Mutating a nanobody against a Dyella Peptidase_S41 domain

The target was the N-terminal domain of Peptidase_S41 from Dyella.

Target sequence: MRTTTFVLLLIFPMLSTAVQATDADSSVQAAEHLIQTHYAHRDRLATIHRVLGIDRRLGAYRAAASDAELVARVNADLRVASKDVDLRLMLKDTGEAARSAEQGGEVCRGRSNKPSRTPRIAYFDIDAHLRLAVPTCSPA

Starting nanobody, numbered sequentially along the chain: QVQLVETGGGLVQPGGSLRLSCTASGFTISDYDLTWYRQAPGKQRELVAVIFSVNGYQNYTDSVRGRFTISRDNTKNMVYLQMNSLKPEDTAVYYCNVDDGDSWGQGTQVTVSS

All structures and binding effects described here came from computation, and none was measured.

1. The first mutant carried D99F in the binder's CDR3, where the aspartate had rested on target I54 and formed a salt bridge with R57. The modeled complex suggested that D99F loosened binding relative to the starting design, which remained the incumbent. The ring lay against target R50, I54 and R57, and binder Y57 gained a hydrogen bond to target D55. However, binder D33 lost its packing and binder Y37 its hydrogen bond to target R57, so the cost may have come from disturbing neighbors as well as removing the charge.

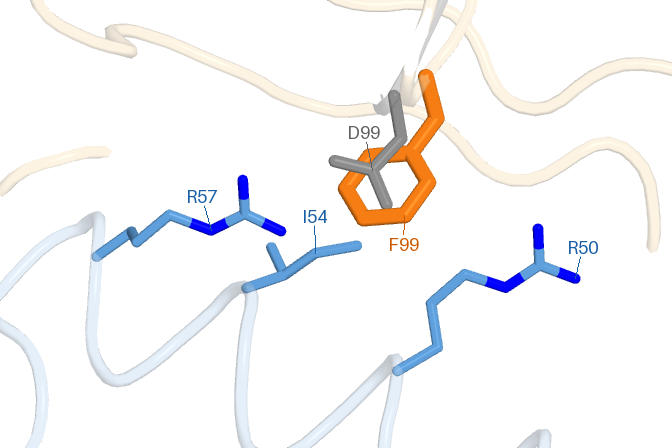
D99F beside target R50, I54 and R57, with the old side chain in gray, the new one in orange and target residues in blue. Here and below, any dashes link polar atoms that lie close in one sampled model; the discussion ignores those that don't recur across predictions.

2. Y57F removed the hydroxyl from a CDR2 tyrosine that leaned on target V80. This mutant was predicted to bind less strongly. F57 had no stable contact, and binder N59 stopped packing against target D55. The hydroxyl probably helped hold the ring beside this partly acidic surface.

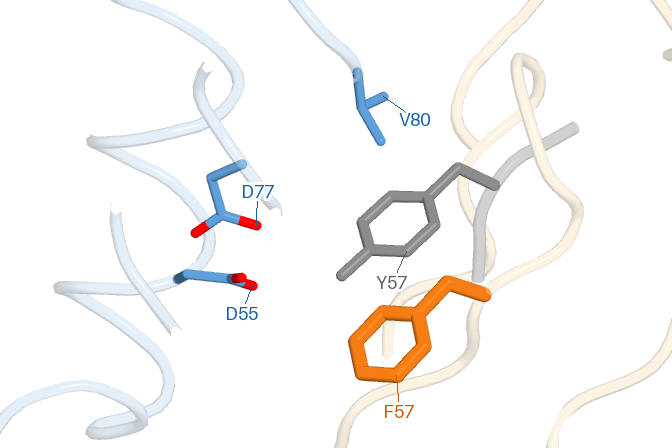
Y57F with target D55, D77 and V80.

3. V50I+D99Q changed two binder residues that touched target I54, enlarging the CDR2 valine and neutralizing the partner of target R57. The pair was likely a major setback. No reliable binding pose emerged, so contacts could not explain the result, and this mutant alone could not separate the two mutations.

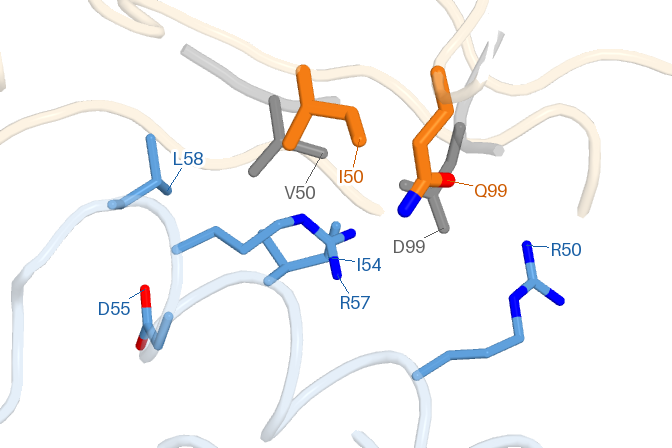
V50I+D99Q with target R50, I54, D55, R57 and L58.

4. D33Y replaced a CDR1 aspartate that lay against target R50 and I54 and formed a salt bridge with the arginine. In the model it seemed about neutral for binding, and it was not kept. The pose shifted, placing Y33 against target V51 and I54 and rearranging several other contacts. New nonpolar packing may have offset the lost salt bridge.

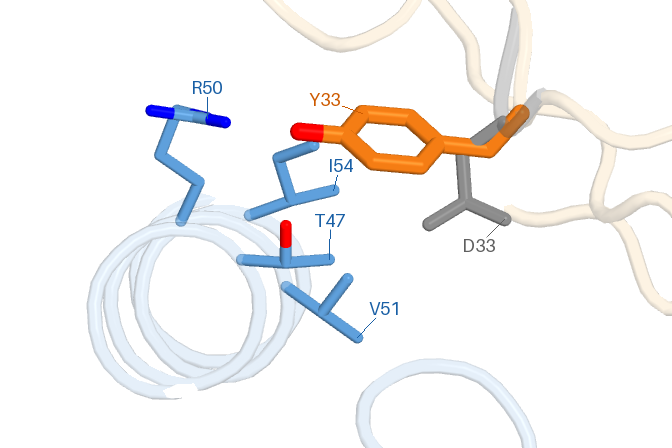
D33Y with target T47, R50, V51 and I54, the old binder laid onto the new pose.

5. N59W replaced a CDR2 asparagine that hydrogen-bonded to target D55 and nestled against D55 and L58. The predicted interface was far worse than the incumbent's. The mutant could not be placed with confidence. Tryptophan was plausibly a poor substitute for a compact amide suited to bonding with that carboxylate.

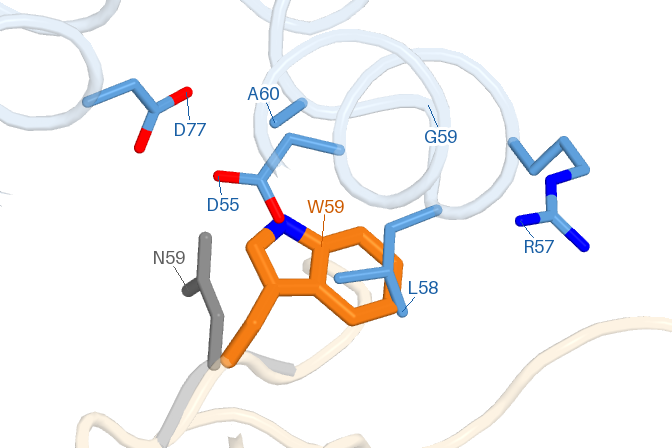
N59W laid onto the earlier design's pose, near target D55, L58, A60 and D77.

6. V50L+D99L put leucine at two binder positions touching target I54, removing the charge that paired with target R57. With these mutations, predicted binding appeared greatly diminished. There was no dependable pose to inspect, and either the altered shape at 50 or the altered chemistry at 99 could have contributed.

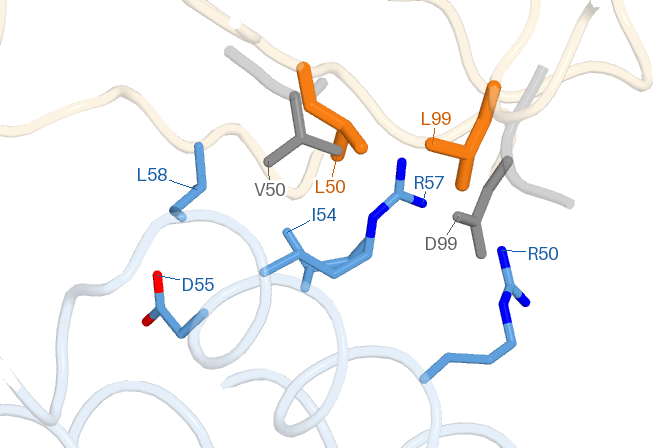
V50L+D99L with target R50, I54, D55, R57 and L58.

7. D33S+Y57H changed the binder aspartate that met target R50 and I54 and the tyrosine that met target V80. The modeled complex suggested much looser binding. S33 only grazed target V80, while H57 hydrogen-bonded to target D55. Despite some new packing elsewhere, binder T61 lost its hydrogen bond to the target L58 backbone, D62 left target A63, and N59 no longer packed against target D55. The pair seemed to have unsettled the wider interface.

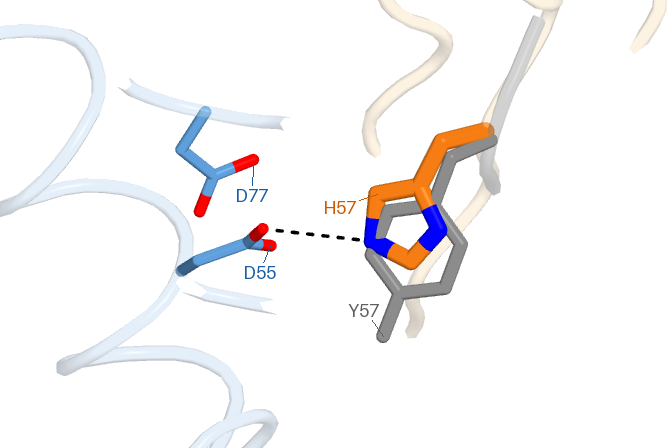
Y57H with target D55 and D77, the old binder laid onto the new pose.

8. N59V exchanged the binder amide that engaged target D55 and L58 for a branched nonpolar group of similar size. The mutant was expected to bind far less strongly. It gave no trustworthy pose. Since valine is small, the missing hydrogen bond was a likelier cause than bulk.

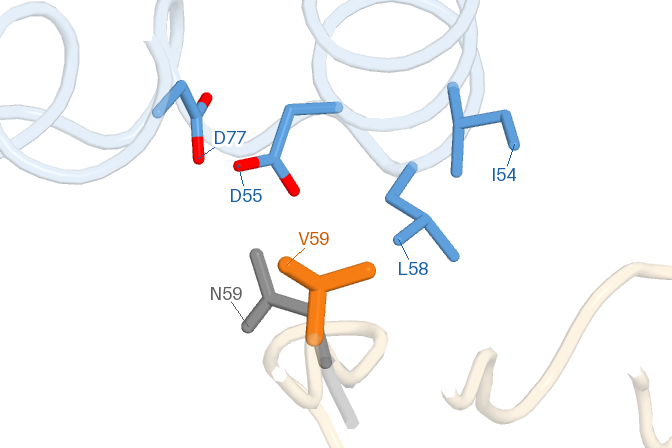
N59V with target I54, D55, L58 and D77.

9. I29V trimmed one carbon from a CDR1 residue that had no lasting contact with the target. It was likely an improvement, and this mutant became the incumbent on which the following mutations were made. V29 made no lasting contact either, so contacts did not explain the gain, although a change in how the loop settled was conceivable.

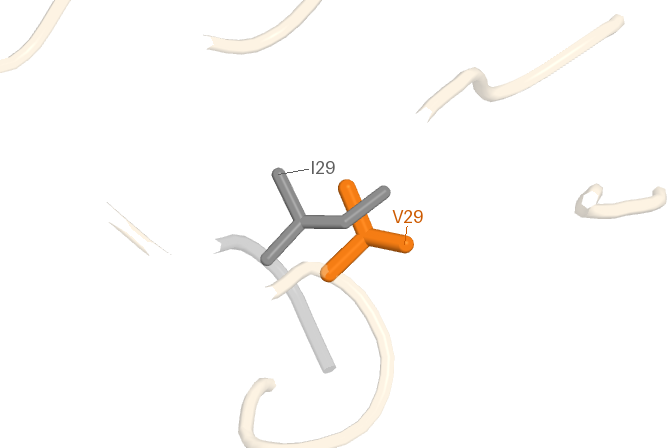
I29V, with no target residue near enough to be drawn.

10. D99Y replaced the CDR3 aspartate that touched target I54 and paired with R57. Modeled binding seemed essentially unchanged, and the incumbent kept D99. The tyrosine lay against both target residues without the salt bridge. Unlike phenylalanine in the earlier background, it cost no contacts elsewhere, suggesting that packing could stand in for the charge if the neighbors stayed undisturbed.

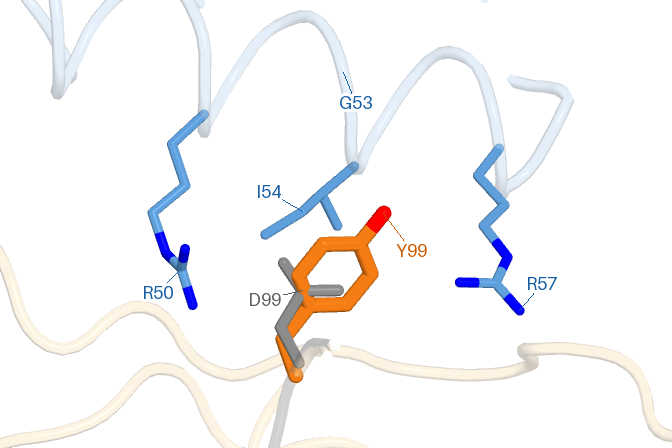
D99Y with target R50, G53, I54 and R57.

11. V50I, now alone, added one carbon to the binder valine resting on target I54. The computed interface was much poorer than the incumbent's. No convincing pose was found. The valine probably occupied a snug space, and this mutation could by itself have accounted for the result of V50I+D99Q.

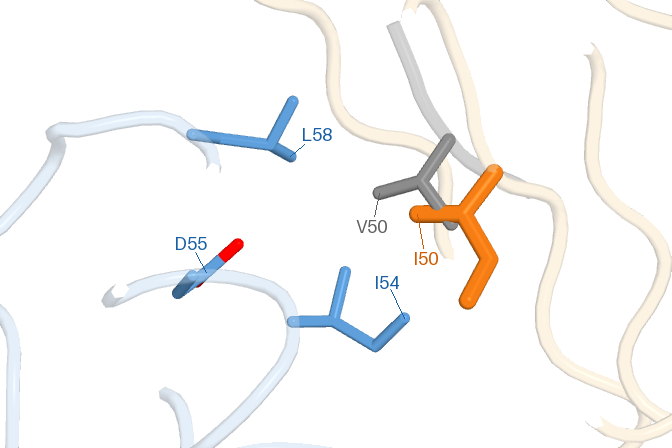
V50I with target I54, D55 and L58.

12. N59Y put a phenol ring in place of the binder amide that bonded to target D55 and touched L58. In its presence, modeled binding appeared sharply reduced. The binder's placement was uncertain. Tyrosine can donate a hydrogen bond, but its hydroxyl presumably reached too far to reproduce that of asparagine.

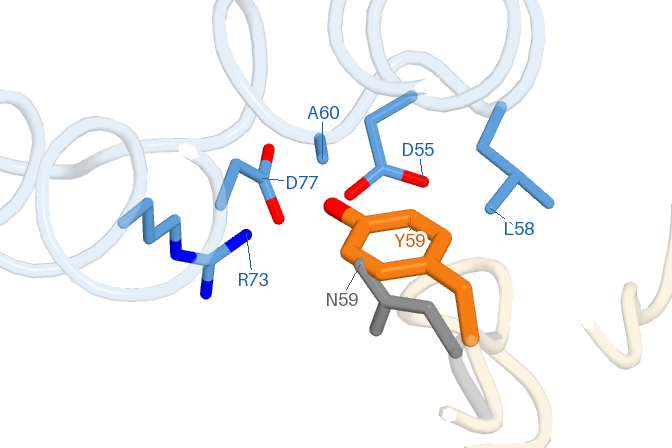
N59Y laid onto the earlier design's pose, near target D55, L58, R73 and D77.

13. N59V was tried again, this time alongside I29V, replacing the same amide beside target D55 and L58. The modeled complex suggested that it greatly loosened binding. Here a pose was obtained, in which valine touched both residues but lacked the hydrogen bond. Binder D99 and D100 formed salt bridges with target R50, while D99 left target I54 and R57, and binder D33 also left I54. The asparagine's bond may therefore have helped keep the whole interface aligned.

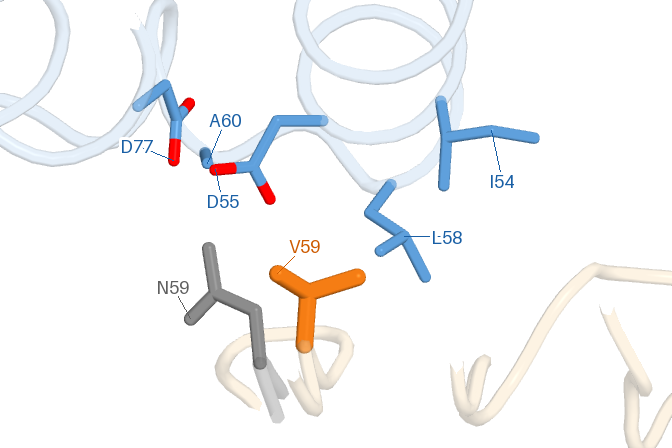
N59V with target I54, D55, L58, A60 and D77.

14. F52Y+N59D added a hydroxyl to the CDR2 ring lying on target V51 and I54, and made the partner of target D55 acidic. The mutant was predicted to bind much less strongly. It had no reliable pose. Repulsion between binder D59 and target D55 was a reasonable explanation, but the part played by F52Y was not isolated.

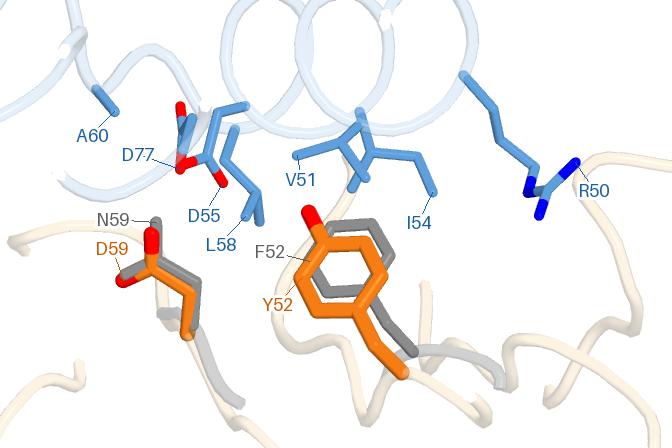
F52Y+N59D with target V51, I54, D55 and L58.

15. Y57V+N59G shortened the binder residue touching target V80 and removed the side chain that met target D55 and L58. The combination was likely a large step backward. No well-defined complex emerged. Stripping two CDR2 contacts at once may have left too little to position the loop.

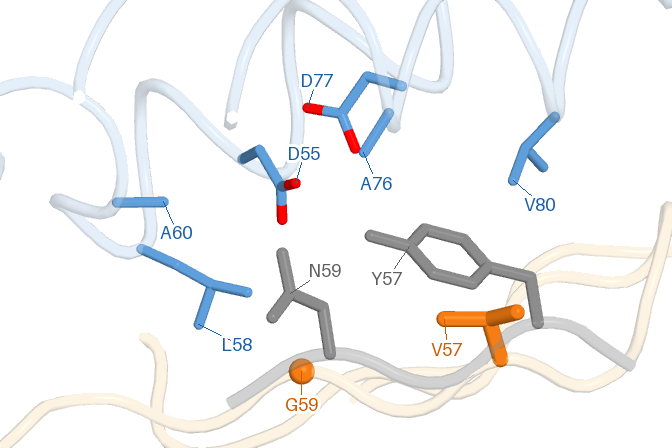
Y57V+N59G with target D55, L58, D77 and V80.

16. Q58T+D100G changed a CDR2 glutamine with no stable target contact and a CDR3 aspartate that only brushed target R57. The pair seemed to help predicted binding, and both mutations joined I29V in the incumbent. Neither new residue held a contact, leaving the gain unexplained at the interface. Threonine's preference for strands or glycine's backbone freedom might have helped, but neither was tested alone.

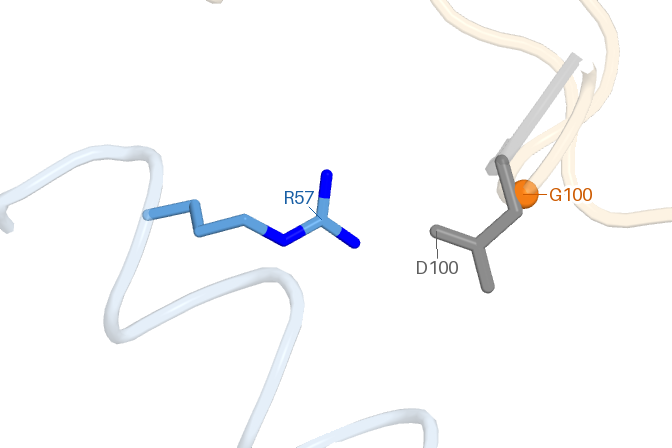
D100G with target R57.

17. V50L+V54A enlarged the binder valine on target I54 and shrank another that lightly touched target T47, V51 and V80. The predicted interface fell far below the incumbent's. No dependable pose was available. Crowding at binder position 50 would fit the other mutants there, although a contribution from V54A could not be excluded.

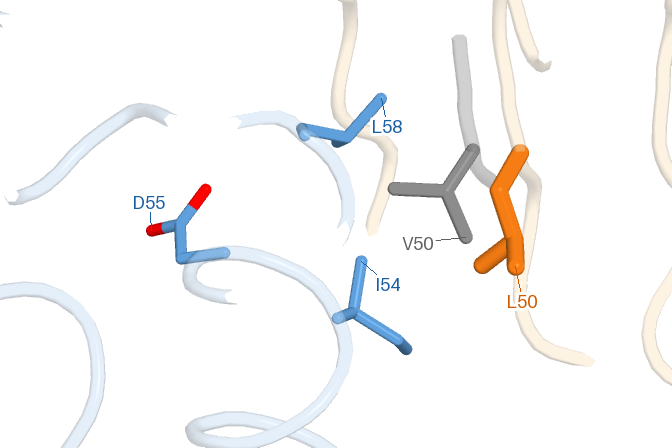
V50L with target I54, D55 and L58.

18. F52H replaced the CDR2 phenyl ring on target V51 and I54 with a smaller, polar ring. With this mutation, predicted binding appeared enhanced, and the mutant became the incumbent. H52 kept both contacts and added a hydrogen bond to target D55, while binder Y57 gained packing against target D77. Histidine probably suited this boundary between nonpolar and acidic surface because it could serve both.

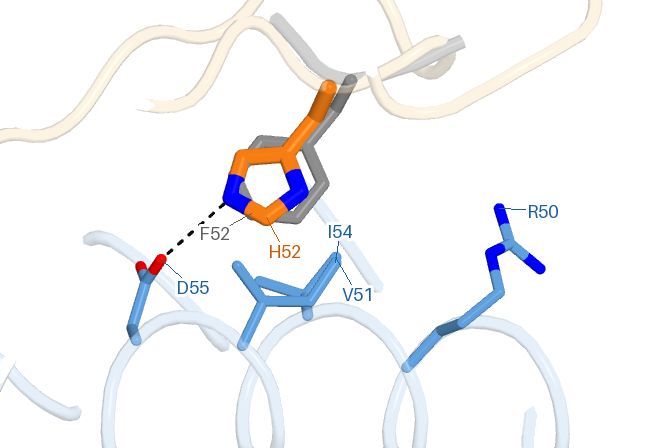
F52H with target R50, V51, I54 and D55.

The best design overall carried I29V+F52H+Q58T+D100G. It was predicted to be far better than the starting nanobody, and its interface was modeled with confidence.

Final sequence: QVQLVETGGGLVQPGGSLRLSCTASGFTVSDYDLTWYRQAPGKQRELVAVIHSVNGYTNYTDSVRGRFTISRDNTKNMVYLQMNSLKPEDTAVYYCNVDGGDSWGQGTQVTVSS

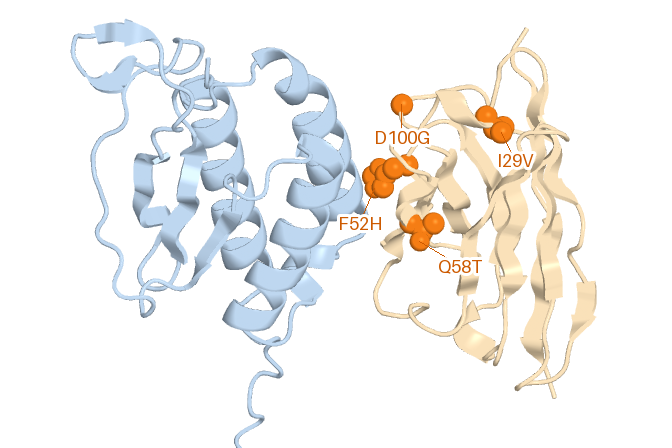
The final complex, with the target in pale blue, the binder in pale orange and the side chains that differ from the start as orange spheres.

The predictions favored a binder that covered the target's nonpolar helical patch of V51, I54 and L58 while offering hydrogen bonds to the adjacent D55. CDR2 carried most of this interface. It did best with a compact valine at 50, a histidine at 52 that both packed and bonded, and an asparagine at 59 facing target D55. Tyrosine was favored at binder position 57, where in the final complex it lay against target V80 and hydrogen-bonded to D77.

Around this center, binder D33 and D99 paired with target R50 and R57, respectively, although tyrosine was about as good at either position. The framework also contributed: L47 lay on target R57 and L58, T61 bonded to the target L58 backbone, and D62 paired with target R73. Away from the contacts, the predictions favored binder V29 and the combination of T58 and G100, for reasons that remained unclear.

The predictions argued most strongly against enlarging binder V50 or replacing N59, since every such mutant fared far worse. They also disfavored phenylalanine at 57 or 99, and the combination D33S+Y57H.